Mutating a minibinder against a MarR family regulator

The target was a MarR family winged helix-turn-helix transcriptional regulator from Fodinicola.

Target sequence: MSVVIEPSTNRDLILGWGAVIGGFSRTSQQLMAQLTDELGYPAGWFEILMRLLWTGDERGIPMTTLAREVSLTSGGFTKIADRMVDAGLMTRTTCASDRRKTYAQLTPTGREVAERAERVHAEGLKQYVVDVLGTEDTATLVRIMGILRDTHGC

Starting binder: SEEKEEVEEELRDFIEMYRFFKKIKKQMDNPSAEPLSDEELEEMERLFSKHFGLPFESNEELKEYAENNFNFYYQMVTLKVHFLIILLQILQ

The two are predicted to dock like this:
Amino acid sequence: MSVVIEPSTNRDLILGWGAVIGGFSRTSQQLMAQLTDELGYPAGWFEILMRLLWTGDERGIPMTTLAREVSLTSGGFTKIADRMVDAGLMTRTTCASDRRKTYAQLTPTGREVAERAERVHAEGLKQYVVDVLGTEDTATLVRIMGILRDTHGC
Amino acid sequence: SEEKEEVEEELRDFIEMYRFFKKIKKQMDNPSAEPLSDEELEEMERLFSKHFGLPFESNEELKEYAENNFNFYYQMVTLKVHFLIILLQILQ
Repeated sequence: MSVVIEPSTNRDLILGWGAVIGGFSRTSQQLMAQLTDELGYPAGWFEILMRLLWTGDERGIPMTTLAREVSLTSGGFTKIADRMVDAGLMTRTTCASDRRKTYAQLTPTGREVAERAERVHAEGLKQYVVDVLGTEDTATLVRIMGILRDTHGC
Repeated sequence: SEEKEEVEEELRDFIEMYRFFKKIKKQMDNPSAEPLSDEELEEMERLFSKHFGLPFESNEELKEYAENNFNFYYQMVTLKVHFLIILLQILQ
């Protein structure tokens, strides 16, 4: 179908999506900047820290599983994991009952850092999202973006 | 037009950043891969400052930042390239 005479409607849709991209990108930059400033560690380690903090498994998370969950290649993940170990936040241990598996766990220091990162990020989300949009619009945003994520996932 | 030229410049910038992150990934996965030149790192410092407001004191600081925050920037840069390509098409 070719409708050359409808550019304003198509343009409005495209520009509107551009606003969504811009809003996400700029807000995410502020959140990353705040984590970087308050945490003392790279903000990009945040997702790894949270997954290790929130896991219900006392053994931690298998290294291969964690790499997959944070969408890194095994080589790229190993490099970041080495840095986190060198920083004293994470350990790798071989499971006694399954020696083929190496688990990543937070150290006591790593747990304290992860708990602080959680609080800092939650405060950032309040400041840069909730205070700007209000609670009602924030709730709507979370719901509608969830619909898009679920519709186009899998 | 002036609007079209601005989009073209931004697209060139983001394509260059996309290429940079592909090289970062390649080096993270294979240390024997061709290293980024000082000129490439200096250009990326300029683009990071221009588009993200991020100053760096050295090429090594920039490289480590890009590695540590790879997923965020690669995803964001890729989305931006996609959008700018589409936007340029409607400005034709």

All structures and binding outcomes here were predicted by computation, and none was measured.

Round 1. We begin with binder Asp29 to Ser in helix 1, plus Phe72 to Glu and Phe83 to Ser in helix 3. On the target, Asp29 had hydrogen-bonded to Thr73 and the Gly76 backbone, Phe72 had rested against Ser28, Gln29 and Met32, and Phe83 against Gly18 and Ile21. Together, the mutations yielded a looser predicted binder and were dropped. Glu72 kept only target Met32, and both serines merely grazed their partners. Lost packing and hydrogen bonds could each have contributed.

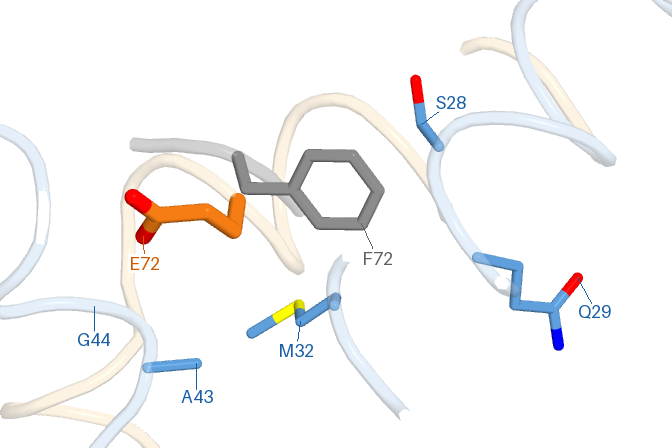
Binder Phe72 to Glu near target Ser28, Gln29 and Met32, with the old side chain gray, the new one orange and target residues blue. These views use one predicted model apiece and draw its polar contacts as dashes; the text counts only contacts that most of the models share.

Round 2. Next came Asn68 to Asp and Ile86 to Ala in helix 3. Asn68 had touched target Pro42 and hydrogen-bonded to Trp45 and Arg83, while Ile86 lay against target Ile14. With both in place, the target was predicted to be engaged better, and both were kept. Asp68 retained the Trp45 bond and formed a salt bridge with Arg83, and Ala86 still reached Ile14. The charge pairing plausibly helped, though neither mutation was tested alone.

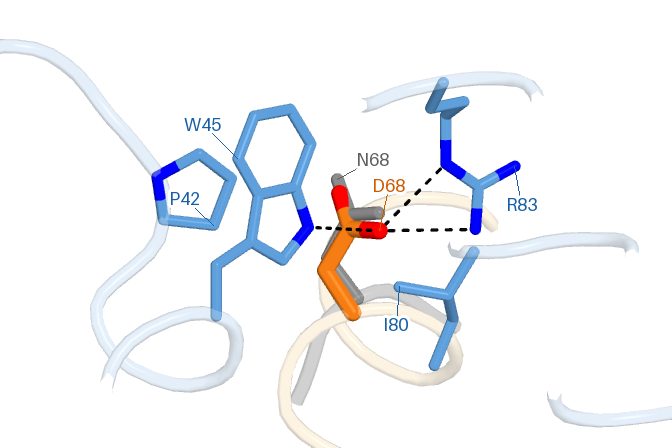
Binder Asn68 to Asp beside target Pro42, Trp45 and Arg83.

Round 3. The mutations were Asp29 to Tyr, Glu67 to Trp and Asn71 to Tyr. Asp29 had hydrogen-bonded to target Thr73 and Asn71 to the target's Val70 backbone, while Glu67, in helix 3, bridged target Lys79 and Arg83. The result was a large predicted loss relative to the best design so far. The aromatics found contacts, including a bond from Trp67 to the target's Gly76 backbone, but both original hydrogen bonds and both salt bridges vanished. Bulk apparently could not replace that polar pairing.

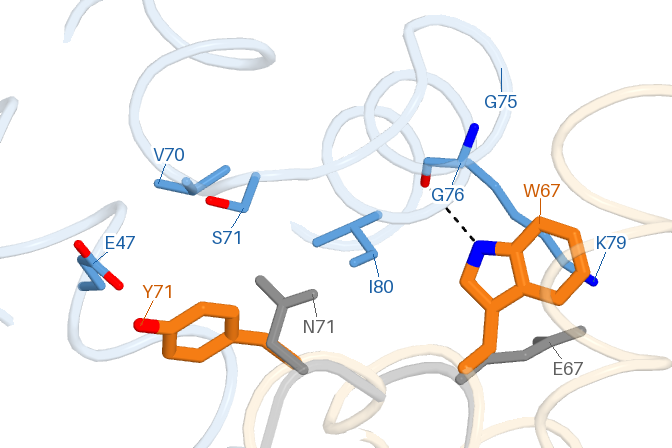
Binder Glu67 to Trp and Asn71 to Tyr near target Val70, Ser71, Gly76 and Lys79.

Round 4. This round combined Glu64 to Asp, Glu67 to His and Phe72 to Glu. Glu64 had brushed target Arg83, Glu67 held its two salt bridges, and Phe72 covered the target's Met32 patch. These made for a far worse predicted binder. The complex was too uncertain to read contacts from, but removing an acid and an aromatic anchor together was a plausible cause.

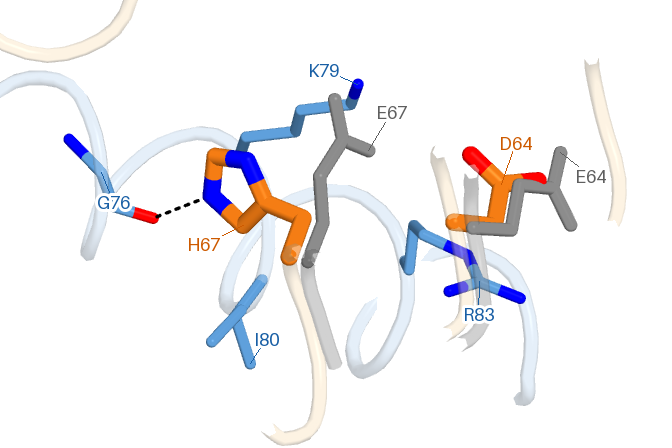
Binder Glu67 to His and Glu64 to Asp near target Lys79 and Arg83.

Round 5. Binder Phe83, then lying against target Ile14 and Gly18, went to Trp. Predicted binding improved, and the mutation was carried forward. Trp83 kept those contacts, added target Ile21 and hydrogen-bonded to the Ile14 backbone. Glycine leaves room on a helix surface, and the larger ring probably filled it while supplying a donor that phenylalanine lacks.

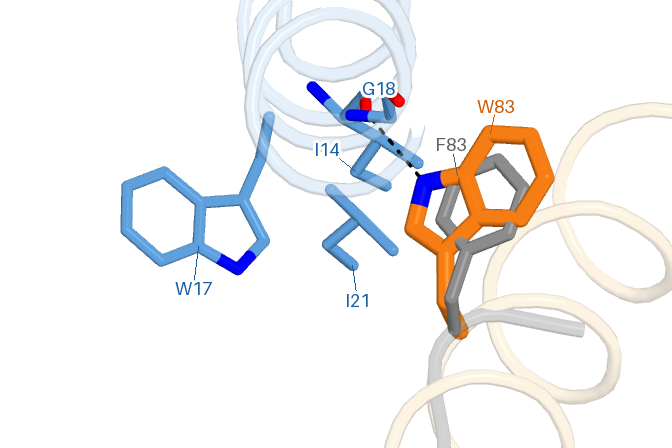
Binder Phe83 to Trp against target Ile14, Gly18 and Ile21.

Round 6. In helix 3, Glu64 went to Gly, Asn69 to Glu and Tyr73 to Arg. Glu64 had leaned on target Arg83, Asn69 had touched target Met32 and bonded to the Gly44 backbone, and Tyr73 had skimmed target Gln29 and Met32. The variant showed sharply reduced predicted binding. No reliable placement emerged, so the cause remained open, though glycine can weaken a helix and glutamate cannot donate hydrogen bonds as asparagine does.

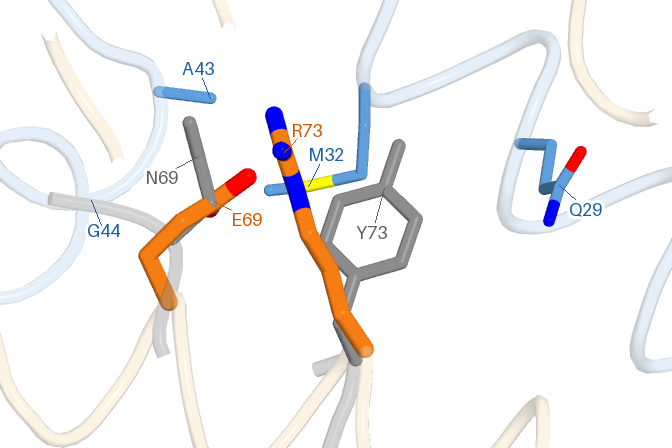
Binder Asn69 to Glu and Tyr73 to Arg near target Gln29, Met32 and Gly44.

Round 7. In helix 1, Lys25, which only grazed target Thr73, went to Gln. This yielded a tighter predicted binder and was kept. Gln25 settled against Thr73, perhaps because a shorter, neutral side chain was easier to accommodate there.

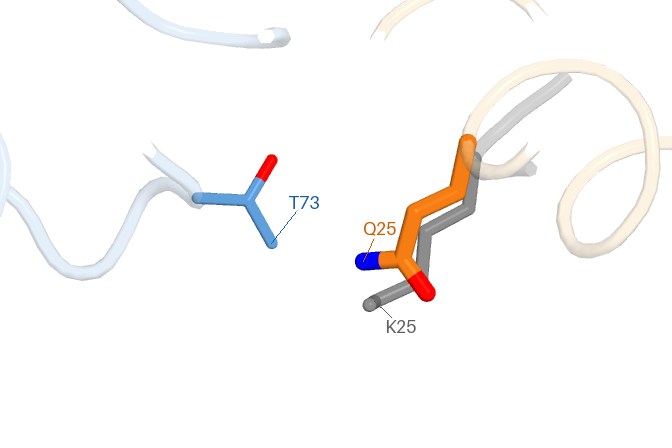
Binder Lys25 to Gln beside target Thr73.

Round 8. Helix 3 received Asn71 to Ala, Leu79 to Ile and Ile90 to Val. On the target, Asn71 had touched Leu72 and bonded to the Val70 and Ser71 backbones, Leu79 had scarcely reached Ile21, and Ile90 had met Arg11 and Ile14. With these in place, modelled engagement was better, and all three were kept. Ala71 gave up the hydrogen bonds but still touched Leu72, Ile79 packed against Ile21, and Val90 retained both partners. Binder Phe70 and Leu87 also gained contact with target Leu72 and Ile14, respectively. Closer nonpolar packing may have outweighed the lost bonds.

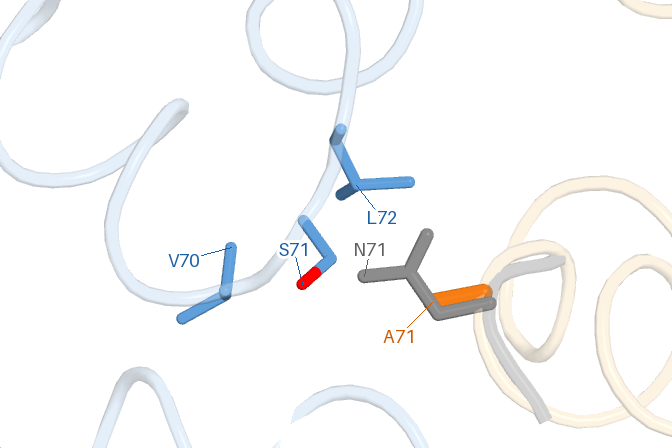
Binder Asn71 to Ala beside target Val70, Ser71 and Leu72.

Round 9. Binder Tyr65, in helix 3 and just within reach of target Met32, went to Val. The predicted result was a loss, and it was set aside. Val65 made no lasting target contact. So faint an original contact explained little, but valine's poor fit in helices may have mattered.

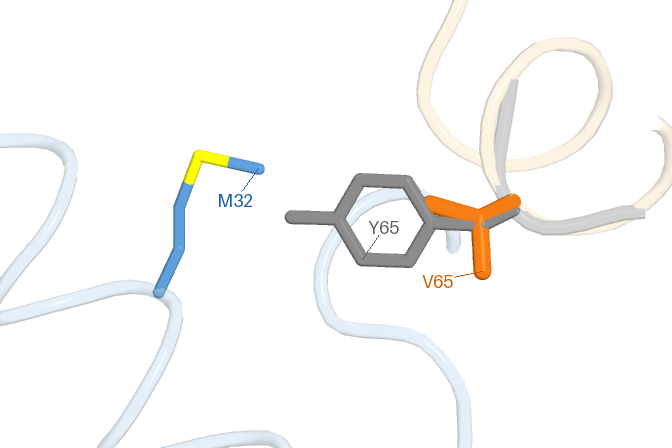
Binder Tyr65 to Val near target Met32.

Round 10. Here Met44 went to Leu, Glu64 to Arg and Trp83 to Tyr. Met44, in helix 2, had no steady partner, Glu64 touched target Arg83, and Trp83 covered target Ile14, Leu15, Gly18 and Ile21. The combination made for an essentially unchanged predicted binder and was not adopted. Leu44 stayed off the interface, and Arg64 put like charges together. Tyr83 lost Leu15 but kept the Ile14 backbone bond, suggesting that either hydrogen-bonding aromatic could serve.

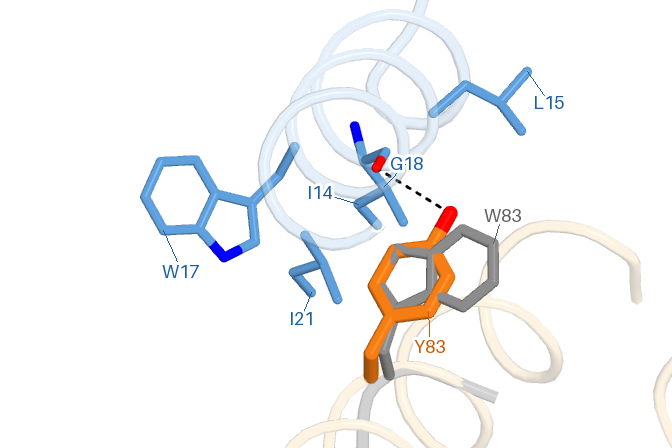
Binder Trp83 to Tyr against target Ile14, Leu15, Gly18 and Ile21.

Round 11. Asn69 went to Tyr and Met76 to Arg. Asn69 had bonded to the target's Gly44 backbone, and Met76, in helix 3, had nestled against target Phe24 and Ser25. Predicted binding was severely impaired. Tyr69 gained hydrogen bonds to target Thr36 and the Ala43 backbone but lost the one to Gly44, while Arg76 only brushed target Ser25 and Ser28. That lost bond, or a charge replacing nonpolar packing, could have been responsible.

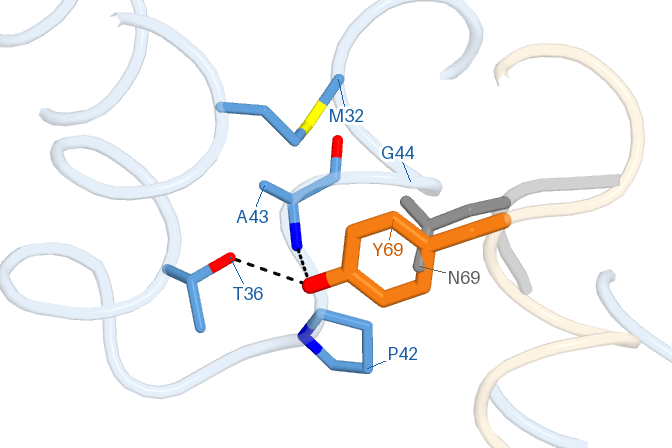
Binder Asn69 to Tyr near target Met32, Thr36, Ala43 and Gly44.

Round 12. Phe20 in helix 1 went to Ile, and Gln75 in helix 3 to Ser. Neither had held a steady target contact. The variant showed roughly unchanged predicted binding and was not retained. The replacements also stayed clear of the target, which probably explained the indifference.

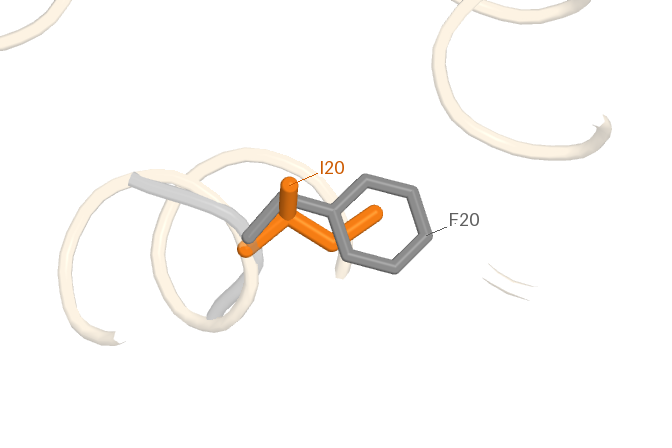
Binder Phe20 to Ile, with no target residue close enough to draw.

Round 13. Glu6, in helix 1 and without a target partner, went to Arg. This yielded a predicted binder equivalent to the best design so far, which stayed in place. Arg6 found no partner either, so the reversed charge was presumably too remote to matter.

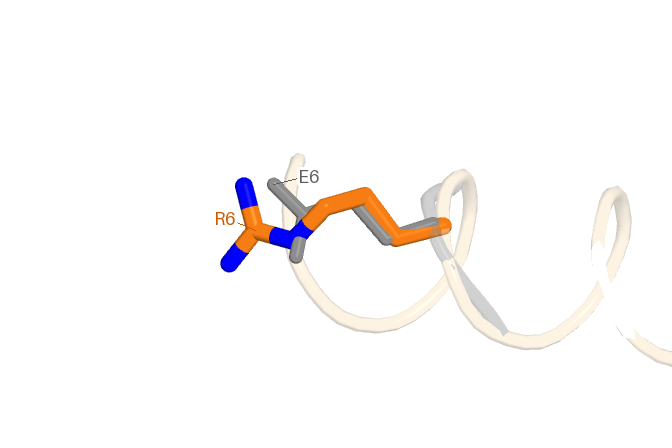
Binder Glu6 to Arg, with no target residue close enough to draw.

Round 14. Glu34, a loop residue off the interface, went to Pro, and Glu64, against target Arg83, went to Arg. The target was predicted to be engaged about as well as before, and neither was kept. Pro34 made no steady contact, while Arg64 still touched Arg83, apparently tolerating the like charge.

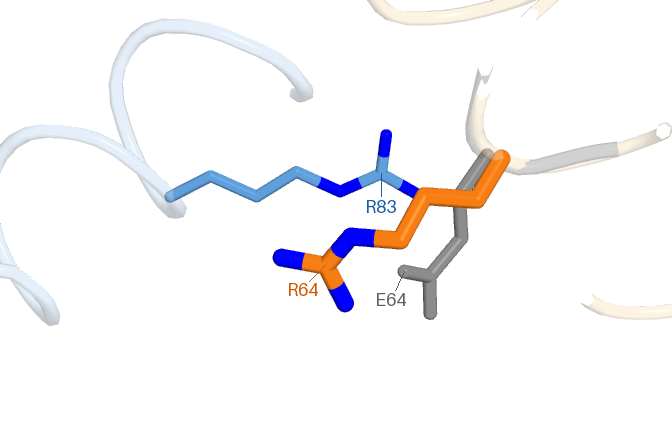
Binder Glu64 to Arg beside target Arg83.

Round 15. Asn69, touching target Met32 and bonded to the Gly44 backbone, went to Leu. The result was a predicted loss, so Asn69 stayed. Leu69 contacted both residues but could not hydrogen-bond. Because the two side chains are similar in size, this single mutation suggested that the bond itself mattered, consistent with rounds 6 and 11.

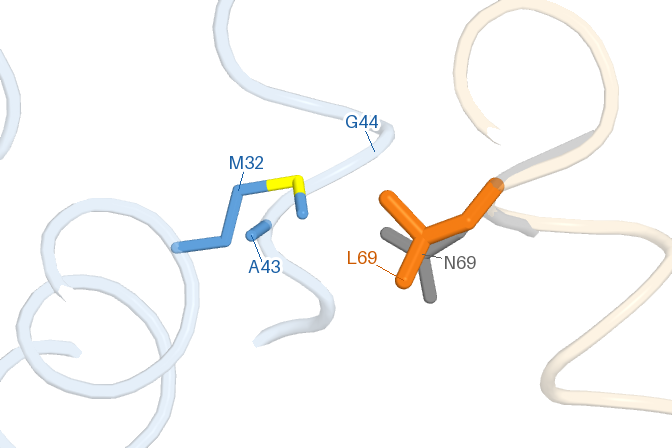
Binder Asn69 to Leu near target Met32, Ala43 and Gly44.

Round 16. In helix 3, Ala86 went to Leu and Leu87 to Arg. Ala86 had lightly touched target Ile14, and Leu87 had packed against it. The pair made for a much worse predicted binder. Leu86 added nothing, and Arg87 lost the contact. Binder Trp83 also lost its backbone bond, and binder Met76 traded target Phe24 for Gln29, suggesting that disturbing this nonpolar patch shifted the helix.

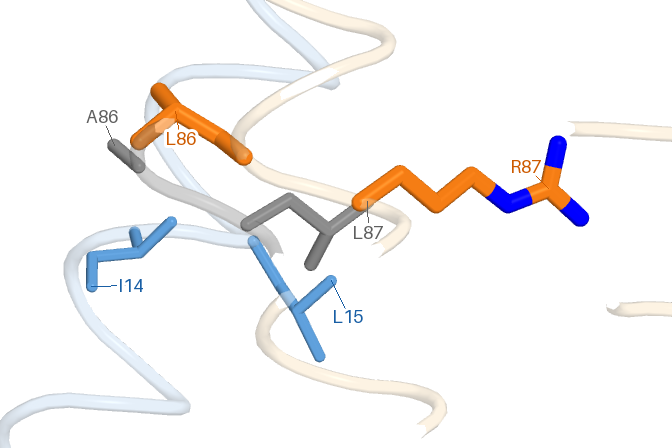
Binder Leu87 to Arg and Ala86 to Leu near target Ile14 and Leu15.

Round 17. Glu42, in helix 2 with no steady partner, went to Ser, and Glu64, against target Arg83, went to Arg. Predicted binding was about unchanged, and neither was kept. Ser42 stayed off the interface, and Arg64 again touched Arg83, suggesting that charge at binder position 64 mattered little.

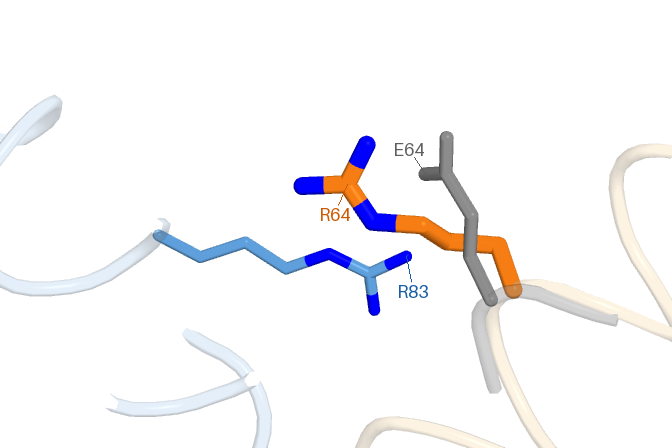
Binder Glu64 to Arg next to target Arg83.

The overall best design came from round 8 and carried Lys25 to Gln, Asn68 to Asp, Asn71 to Ala, Leu79 to Ile, Phe83 to Trp, Ile86 to Ala and Ile90 to Val. Its predicted binding was far better than the starting binder's, with a confidently modelled interface.

Final binder: SEEKEEVEEELRDFIEMYRFFKKIQKQMDNPSAEPLSDEELEEMERLFSKHFGLPFESNEELKEYAEDNFAFYYQMVTIKVHWLIALLQVLQ

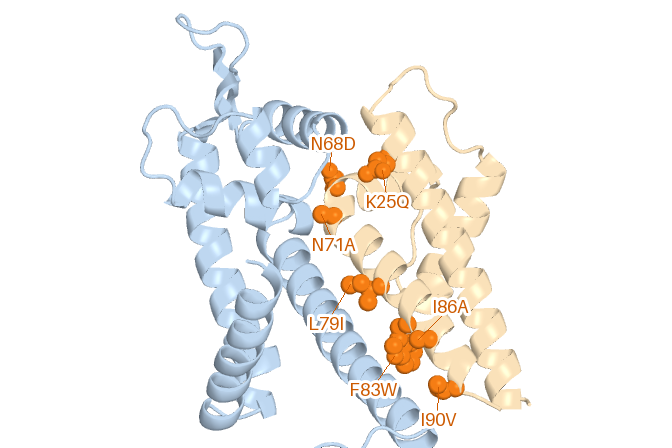
The final complex, with the target pale blue, the binder pale orange and side chains differing from the start as orange spheres.

So what did this target want? The predictions favored nonpolar packing from binder helix 3: Phe72 against target Met32, Met76 against Phe24, Ile79 against Ile21, and Leu87 and Val90 against Ile14. Binder position 83 suited a large aromatic able to bond to the target's Ile14 backbone. Polar preferences included acids at binder positions 67 and 68 facing target Lys79 and Arg83, Asn69 for the target's Gly44 backbone, and Gln25 and Asp29 beside target Thr73.

The predictions argued against putting charges at binder positions 72, 76 or 87, removing the acid at 67, or replacing Asn69 or Tyr65. Only the preferences at 25, 65, 69 and 83 were isolated by single mutations; the rest remained inferences from combinations.